A binder for this site on the CRISPR-associated endonuclease Cas2, from Micromonosporaceae, must cover nonpolar side chains and satisfy exposed backbone groups while accommodating nearby acidic residues. All structures and binding effects here are computed estimates that await experimental confirmation.

Target sequence: MQPSWWTVTFDLPDDRDRRQLTTLLRRHGVRVLYSVFTIHIGDAHLDRLLAASAERFTGGGHLLALPSCPDCETAGYGVPLEVLPEQGWAGW

Starting binder, 91 residues: MVKAVKVKKGGAYYIDSDGNIYEVDKGDSTDEKVKEFLDKILESKGSEEALEILELLAHIMLAYANSDDEKYKKLGKKILEVIIKIIKEYS

Structure prediction before any mutation:
């Protein structure tokens, strides 16, 4: 029920596929690199996002979704929180 | 050919180029799927961006490998090992 944090990285050659995926990811989190997002999303929503992505890899692609470890303070602090300026990508 | 996976908190997931969905911390071929993904990132993104992604993932996986939660610890150790192998091959 409760959303949790995920790190999503991807390689989608087709521009339309990539725009659709990043539009969905922006609703749930922030971009940390060109092809990497950190998102706060519930399991059911992520399930639908992954399924939709798998159906839409029309030009091929790869996606890795890793569950964030909030209790992993040292690296979590040093990577997800430190590389995510809270308003750094305009916040909008 | 779409394969559905029910996402669970704490699991890791990979989608391959054919649209198949795998849970990364299950099955015998987890290391191969992660390596496939990372090799593809290196092939498609130019070396500067690819290294940024690898460095980010390595920091995350190192934190997981130090976790008291066995699920994260196992995941972190597996993926970090793959990242290190790739870095050695790249350099």
């Amino acid at each position: 029920m409760q959303p949790s944090w995920w790190t999503v990285t991807f390689d989608l050659p087709d521009d339309r596929d990539r725009r659709q995926l990043t539009t969905l990811l922006r609703r749930h989190g922030v971009r940390v690199l060109y092809s990497v997002f950190t998102i706060h999303i519930g399991d059911a929503h992520l399930d639908r996002l992954l399924a939709a992505s798998a159906e839409r890899f029309t030009g091929g692609g790869h996606l890795l979704a890793l569950p964030s470890c909030p209790d992993c303070e040292t690296a979590g602090y040093g990577v997800p929180l430190e590389v995510l300026p809270e308003q750094g990508w305009a916040g909008w | 050919m779409v394969k559905a996976v029910k996402v669970k908190k704490g699991g890791a997931y990979y989608i391959d180029s054919d649209g198949n969905i795998y849970e990364v911390d299950k099955g015998d071929s987890t290391d191969e799927k992660v390596k496939e993904f990372l090799d593809k990132i290196l092939e498609s993104k130019g070396s500067e961006e690819a290294l940024e992604i690898l460095e980010l993932l390595a920091h995350i996986m190192l934190a997981y490998a130090n976790s008291d939660d066995e699920k994260y610890k196992k995941l972190g150790k597996k993926i970090l090992e793959v990242i290190i192998k790739i870095i050695k091959e790249y350099s």

Each step mutates the best design so far, called the parent. Residues belong to the binder unless marked as the target's.

## Step 1: Lys9Asn and Leu75Val

The Lys9Asn/Leu75Val variant is predicted to underperform the parent. Loop residue 9 loses its backbone hydrogen bond to target Asp43, and the shorter valine in helix 3 no longer reaches target Pro67. Either loss could be responsible.

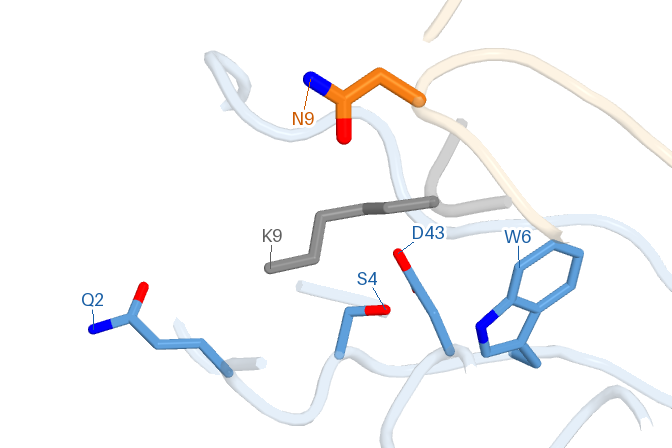
Lys9Asn near target Ser4, Trp6 and Asp43, with the old side chain gray, the new one orange and target residues blue. Here and below, any dashes link polar atoms that lie close in one sampled model; the text goes by what most predictions agree on, which may be fewer bonds.

## Step 2: Asp16Glu and Lys45Tyr

Versus the parent, Asp16Glu with Lys45Tyr is probably the weaker binder. Loop residue 45 trades a salt bridge with target Asp11 for contact with target Tyr34, while strand residue 16 stays peripheral. The lost charge pair may matter, but its effect is not isolated.

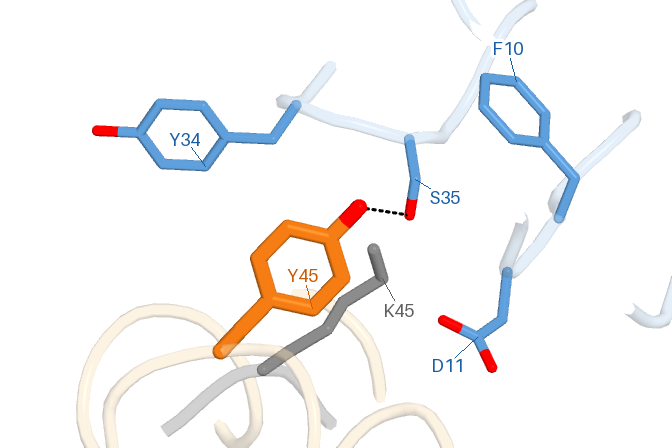
Lys45Tyr beside target Asp11, Tyr34 and Ser35.

## Step 3: Ala63Arg

Ala63Arg makes the design a better predicted binder and is carried forward. In helix 2, alanine only grazes target Cys72, whereas arginine lies against target Pro80 and forms a salt bridge with target Glu82. Leu56 and His59 also gain contact with target Val83. The added reach plausibly outweighs losses elsewhere, including Tyr14's hydrogen bond to target His62.

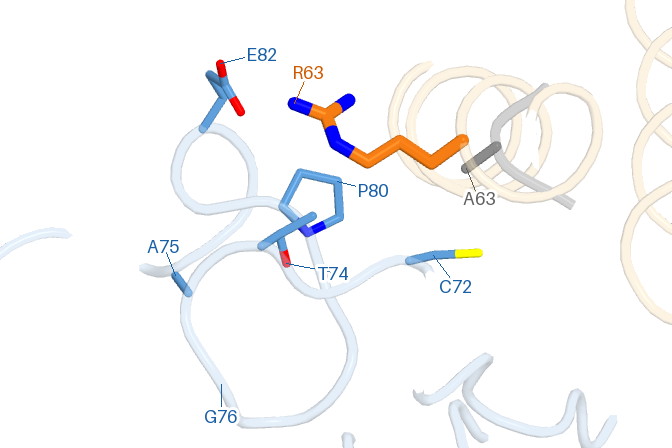
Ala63Arg near target Cys72, Pro80 and Glu82.

## Step 4: Tyr14Phe

In this binder, Tyr14Phe is expected to reduce binding. Without its hydroxyl, the strand 1 ring extends its contacts from target His62 to target Leu63 and Leu64. However, Tyr64 loses a hydrogen bond to the backbone of target Cys69. The local contacts do not explain the decline.

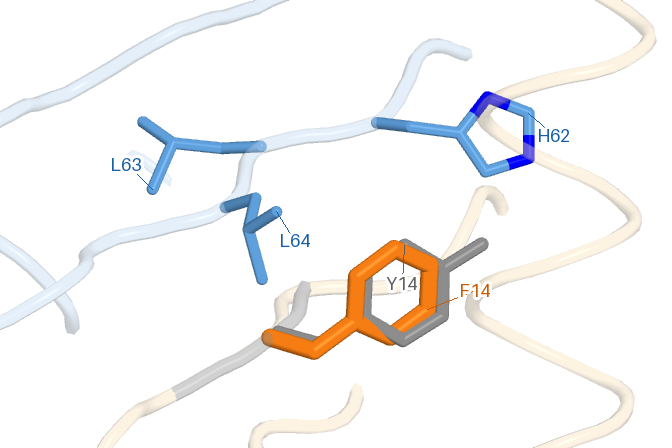
Tyr14Phe with target His62, Leu63 and Leu64.

## Step 5: Ile53Val

The modelled Ile53Val variant associates less readily than the parent. Valine in helix 2 settles against target Val36, which isoleucine only brushes, but Lys45 loses its hydrogen bond to target Ser35 and Ile60 leaves target Val79. Any cost seems indirect.

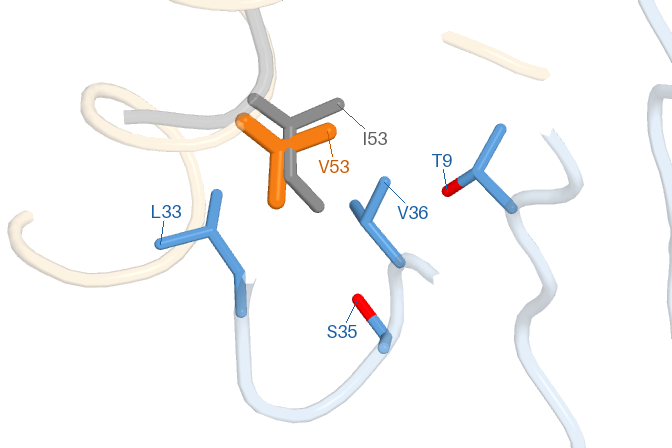
Ile53Val near target Leu33 and Val36.

## Step 6: Tyr14Trp

Tyr14Trp gives a predicted loss in affinity. The larger ring contacts target His62, as tyrosine does, while Arg63 loses its salt bridge and Lys9 leaves target Ser4. The extra bulk finds no new partner and may shift the binder.

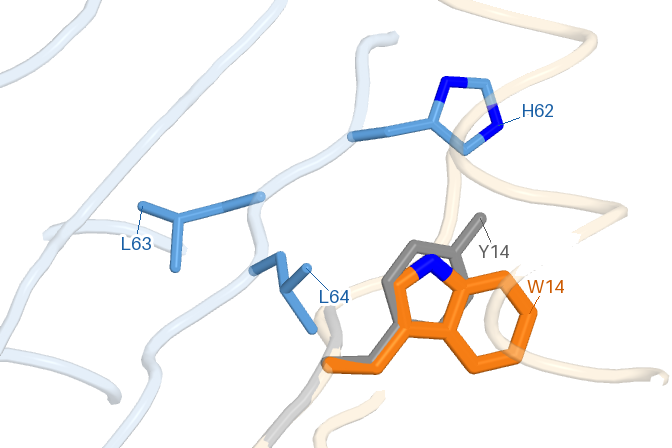
Tyr14Trp beside target His62, Leu63 and Leu64.

## Step 7: Leu62Phe and Tyr64Asn

The Leu62Phe/Tyr64Asn variant outperforms the parent in the prediction and replaces it. Both positions lie in helix 2, and residue 62 has no stable target contact before or after. Asn64 gives up tyrosine's packing but retains hydrogen bonds to the backbone of target Pro67 and Cys69. Ser67 now meets target Cys69, although Asp68 approaches the like-charged target Asp71. A compact amide may suit this exposed backbone, but neither mutation can be credited alone.

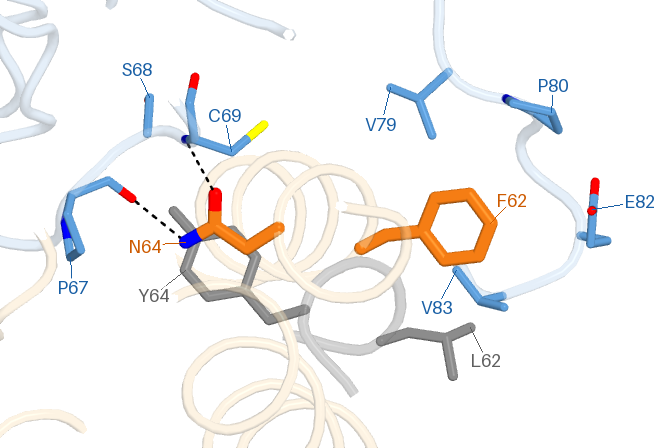
Tyr64Asn and Leu62Phe with target Pro67, Cys69 and Val83.

## Step 8: Tyr14Phe and Ile60Val

Versus the new parent, Tyr14Phe with Ile60Val is probably an equally good binder, so the parent stays. Phe14 adds contact with target Leu64, and residue 60 in helix 2 remains marginal. The earlier Tyr14Phe penalty is not apparent, perhaps because the parent or accompanying mutation differs.

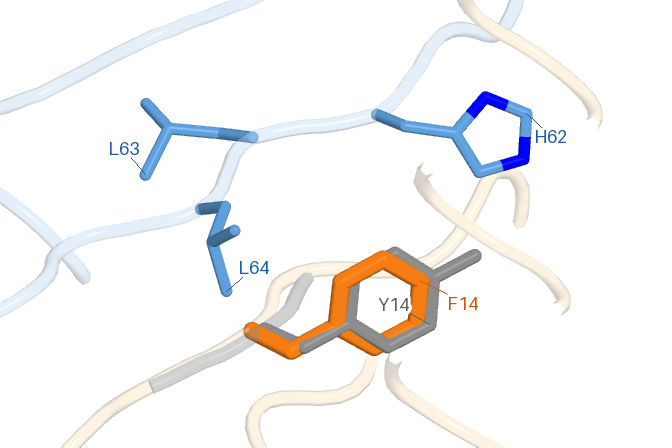
Tyr14Phe alongside target His62 and Leu64.

## Step 9: Leu56Phe

Leu56Phe yields an equivalent predicted binder and is not retained. The helix 2 ring keeps leucine's contacts with target Leu33 and Val36 and adds target Thr7 and Val32. Leucine apparently covers this nonpolar patch adequately.

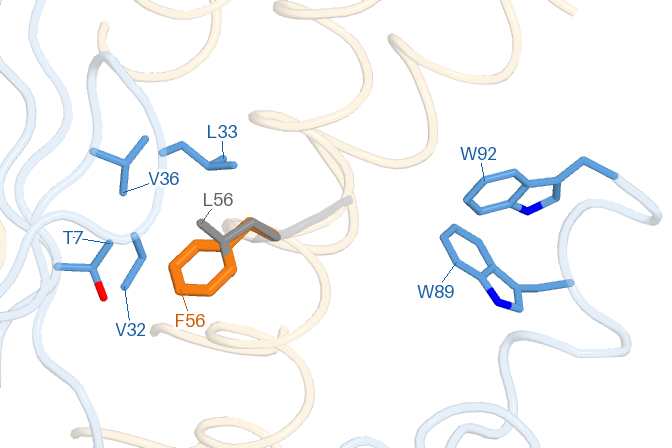
Leu56Phe among target Thr7, Val32, Leu33 and Val36.

## Step 10: Leu54Ala and Leu56Phe

Together, Leu54Ala and Leu56Phe do not alter predicted binding. Phe56 again spreads across the patch, now reaching target Val83, while neither side chain at nearby position 54 engages the target. The wider coverage brings no evident benefit, and the parent stands.

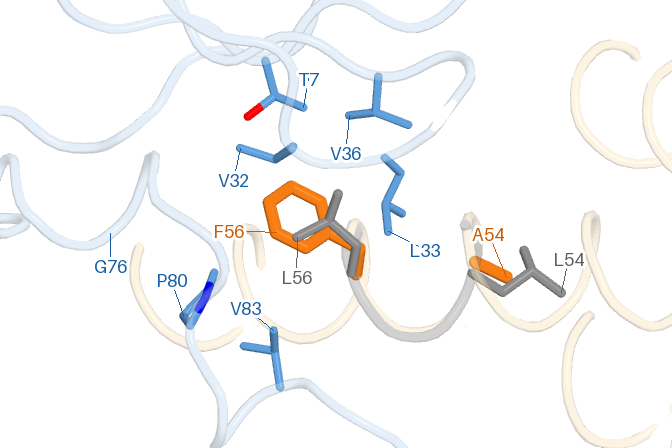
Leu56Phe and Leu54Ala with target Leu33, Val36 and Val83.

## Step 11: Leu75Met

The modelled Leu75Met variant associates about as readily as the parent and is set aside. Methionine preserves leucine's contact with target Pro67, suggesting that either nonpolar chain is long enough.

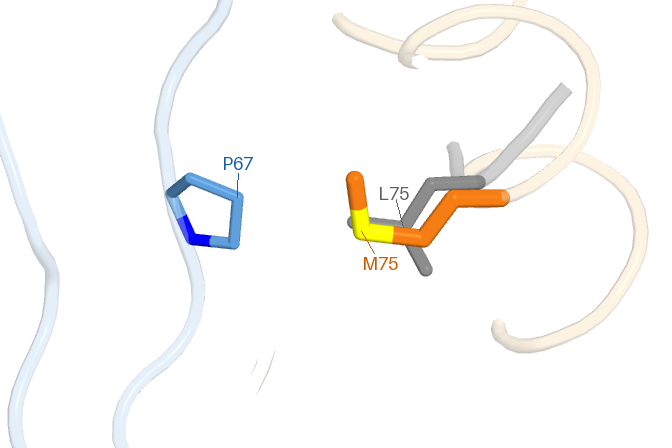
Leu75Met beside target Pro67.

## Step 12: Ala4His and Lys45Gln

Ala4His with Lys45Gln gives no appreciable change in computed affinity, leaving the parent in place. Loop residue 4 goes from no steady contact to skimming target Asp47 and Ala51. Gln45 keeps the hydrogen bond to target Ser35 but loses the salt bridge to target Asp11, which therefore appears dispensable here.

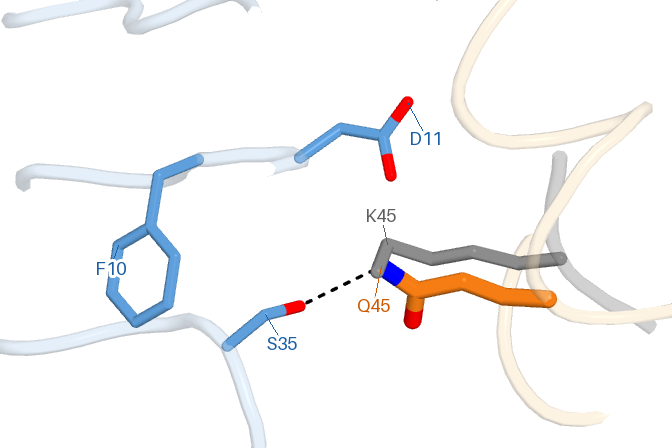
Lys45Gln near target Asp11 and Ser35.

## Step 13: Lys45Gln and Ile60Glu

Predicted binding of the Lys45Gln/Ile60Glu variant parallels that of the parent, which is kept. Gln45 now loses both polar links, and Glu60, like isoleucine, only brushes target Thr7 and Ser68. Its charge may be tolerated because it is so weakly engaged.

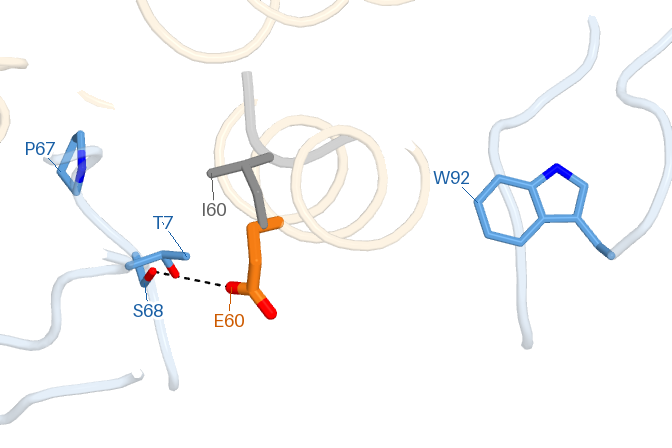
Ile60Glu near target Thr7, Pro67 and Ser68.

## Step 14: Lys8Leu and Phe37Tyr

Versus the parent, Lys8Leu with Phe37Tyr probably binds equally well and is not adopted. In helix 1, Tyr37 preserves the ring's packing and adds hydrogen bonds to target Thr9 and the backbone of target Phe10. Loop residue 8 gains contact with target Asp47, but Val7 leaves target Trp6, Asp43 and Leu46. Gains and losses may cancel.

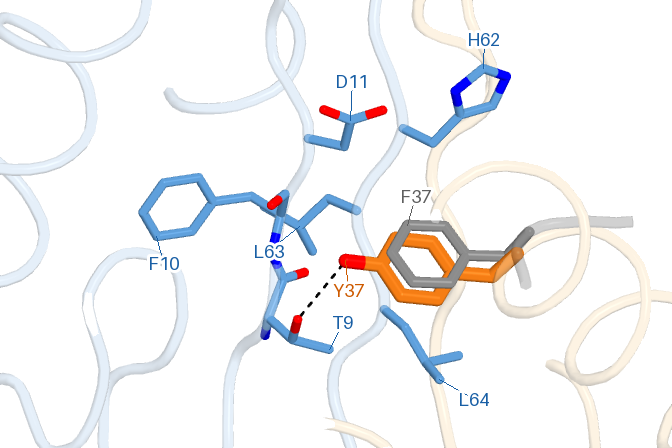
Phe37Tyr among target Thr9, Phe10, His62 and Leu64.

## Step 15: Lys9Arg and Tyr72Asp

Lys9Arg with Tyr72Asp makes a poorer predicted binder, so the parent remains. Arg9 keeps the backbone bond to target Asp43 and gains hydrogen bonds to target Ser4, Trp5 and Ser68. In helix 3, however, Asp72 abandons nearly all of tyrosine's packing along target Pro67 to Pro70. Losing that cover is the likelier cause, though it is not tested alone.

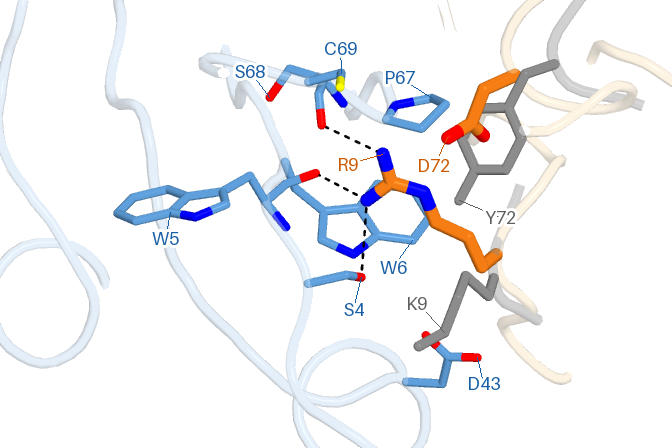
Lys9Arg and Tyr72Asp with target Ser4, Trp5, Pro67 and Ser68.

## Step 16: Tyr14Phe and Glu49Asn

In this binder, Tyr14Phe and Glu49Asn leave expected binding essentially unchanged, and neither is kept. Phe14 again adds target Leu64, while residue 49 in helix 2 loses only a faint contact with target Tyr34 and Ser35, which probably contributes little.

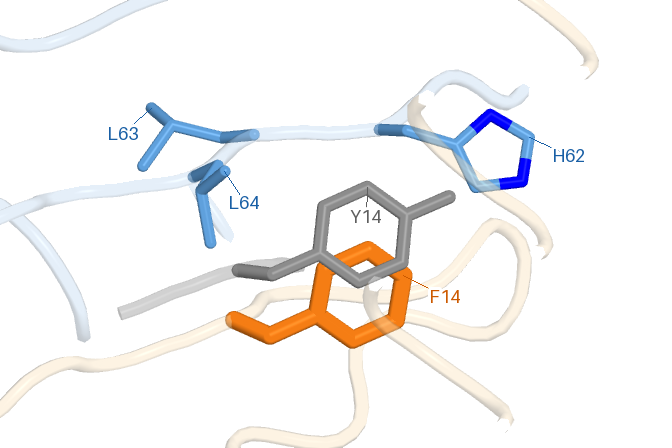
Tyr14Phe next to target His62 and Leu64.

## Step 17: Ile53Ala

The modelled Ile53Ala variant associates about as readily as the parent and is not retained. Alanine largely withdraws from target Val36, while Leu56 gains target Val32. Since valine fares worse in an earlier parent, size alone does not explain this position.

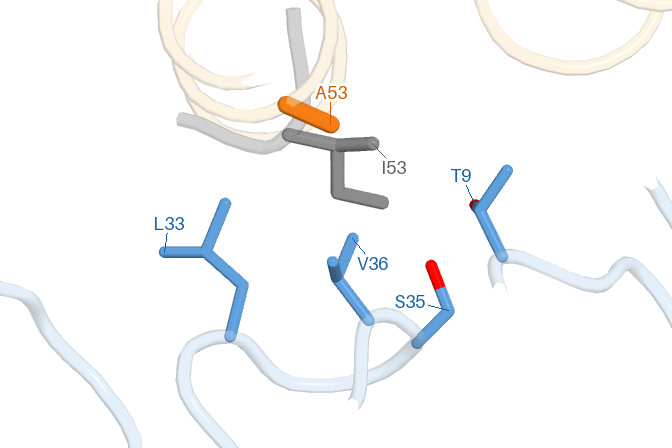
Ile53Ala near target Leu33 and Val36.

## Final design and site preferences

The best design comes from step 7 and carries Leu62Phe, Ala63Arg and Tyr64Asn. It is predicted to bind far better than the starting design, with a confidently modelled interface.

Final sequence: MVKAVKVKKGGAYYIDSDGNIYEVDKGDSTDEKVKEFLDKILESKGSEEALEILELLAHIMFRNANSDDEKYKKLGKKILEVIIKIIKEYS

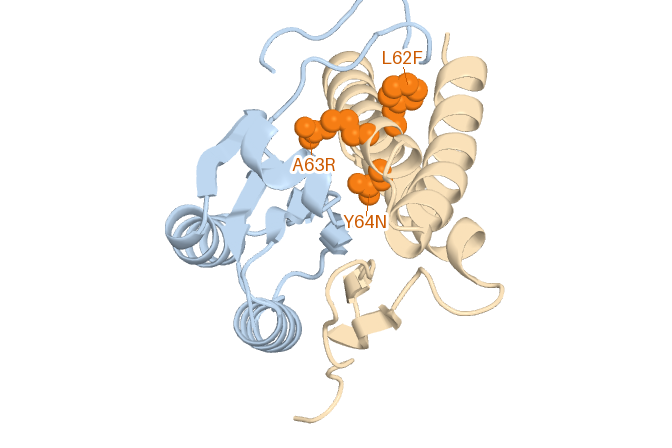
The final complex, with the target pale blue, the binder pale orange and side chains that differ from the start shown as orange spheres.

The modelled interface rests on backbone hydrogen bonds from Tyr13, Ile15 and Ser17 to target Ala65, Leu63 and Gly61. Nonpolar side chains at 7, 13, 15 and 21 cover the target helix around Leu50, although these positions are not varied. An aromatic ring at 37 covers target Thr9 and His62 to Leu64, and leucine or phenylalanine at 56 serves target Leu33 and Val36.

The predictions favor arginine over alanine at 63, possibly for reach as much as charge, since in the final model it contacts target Cys72 and Val79 without the salt bridge. They also favor Asn64, bonded to the target backbone, together with Phe62. Tyrosine at 72 and leucine or methionine at 75 suit target Pro67, and tyrosine is the safest choice at 14.

The predictions discourage Trp14 and Val53 and, on the evidence of paired mutations only, Tyr45, either replacement of Lys9, and shortening residue 72 or 75. Extra contacts alone do not reliably improve predicted binding.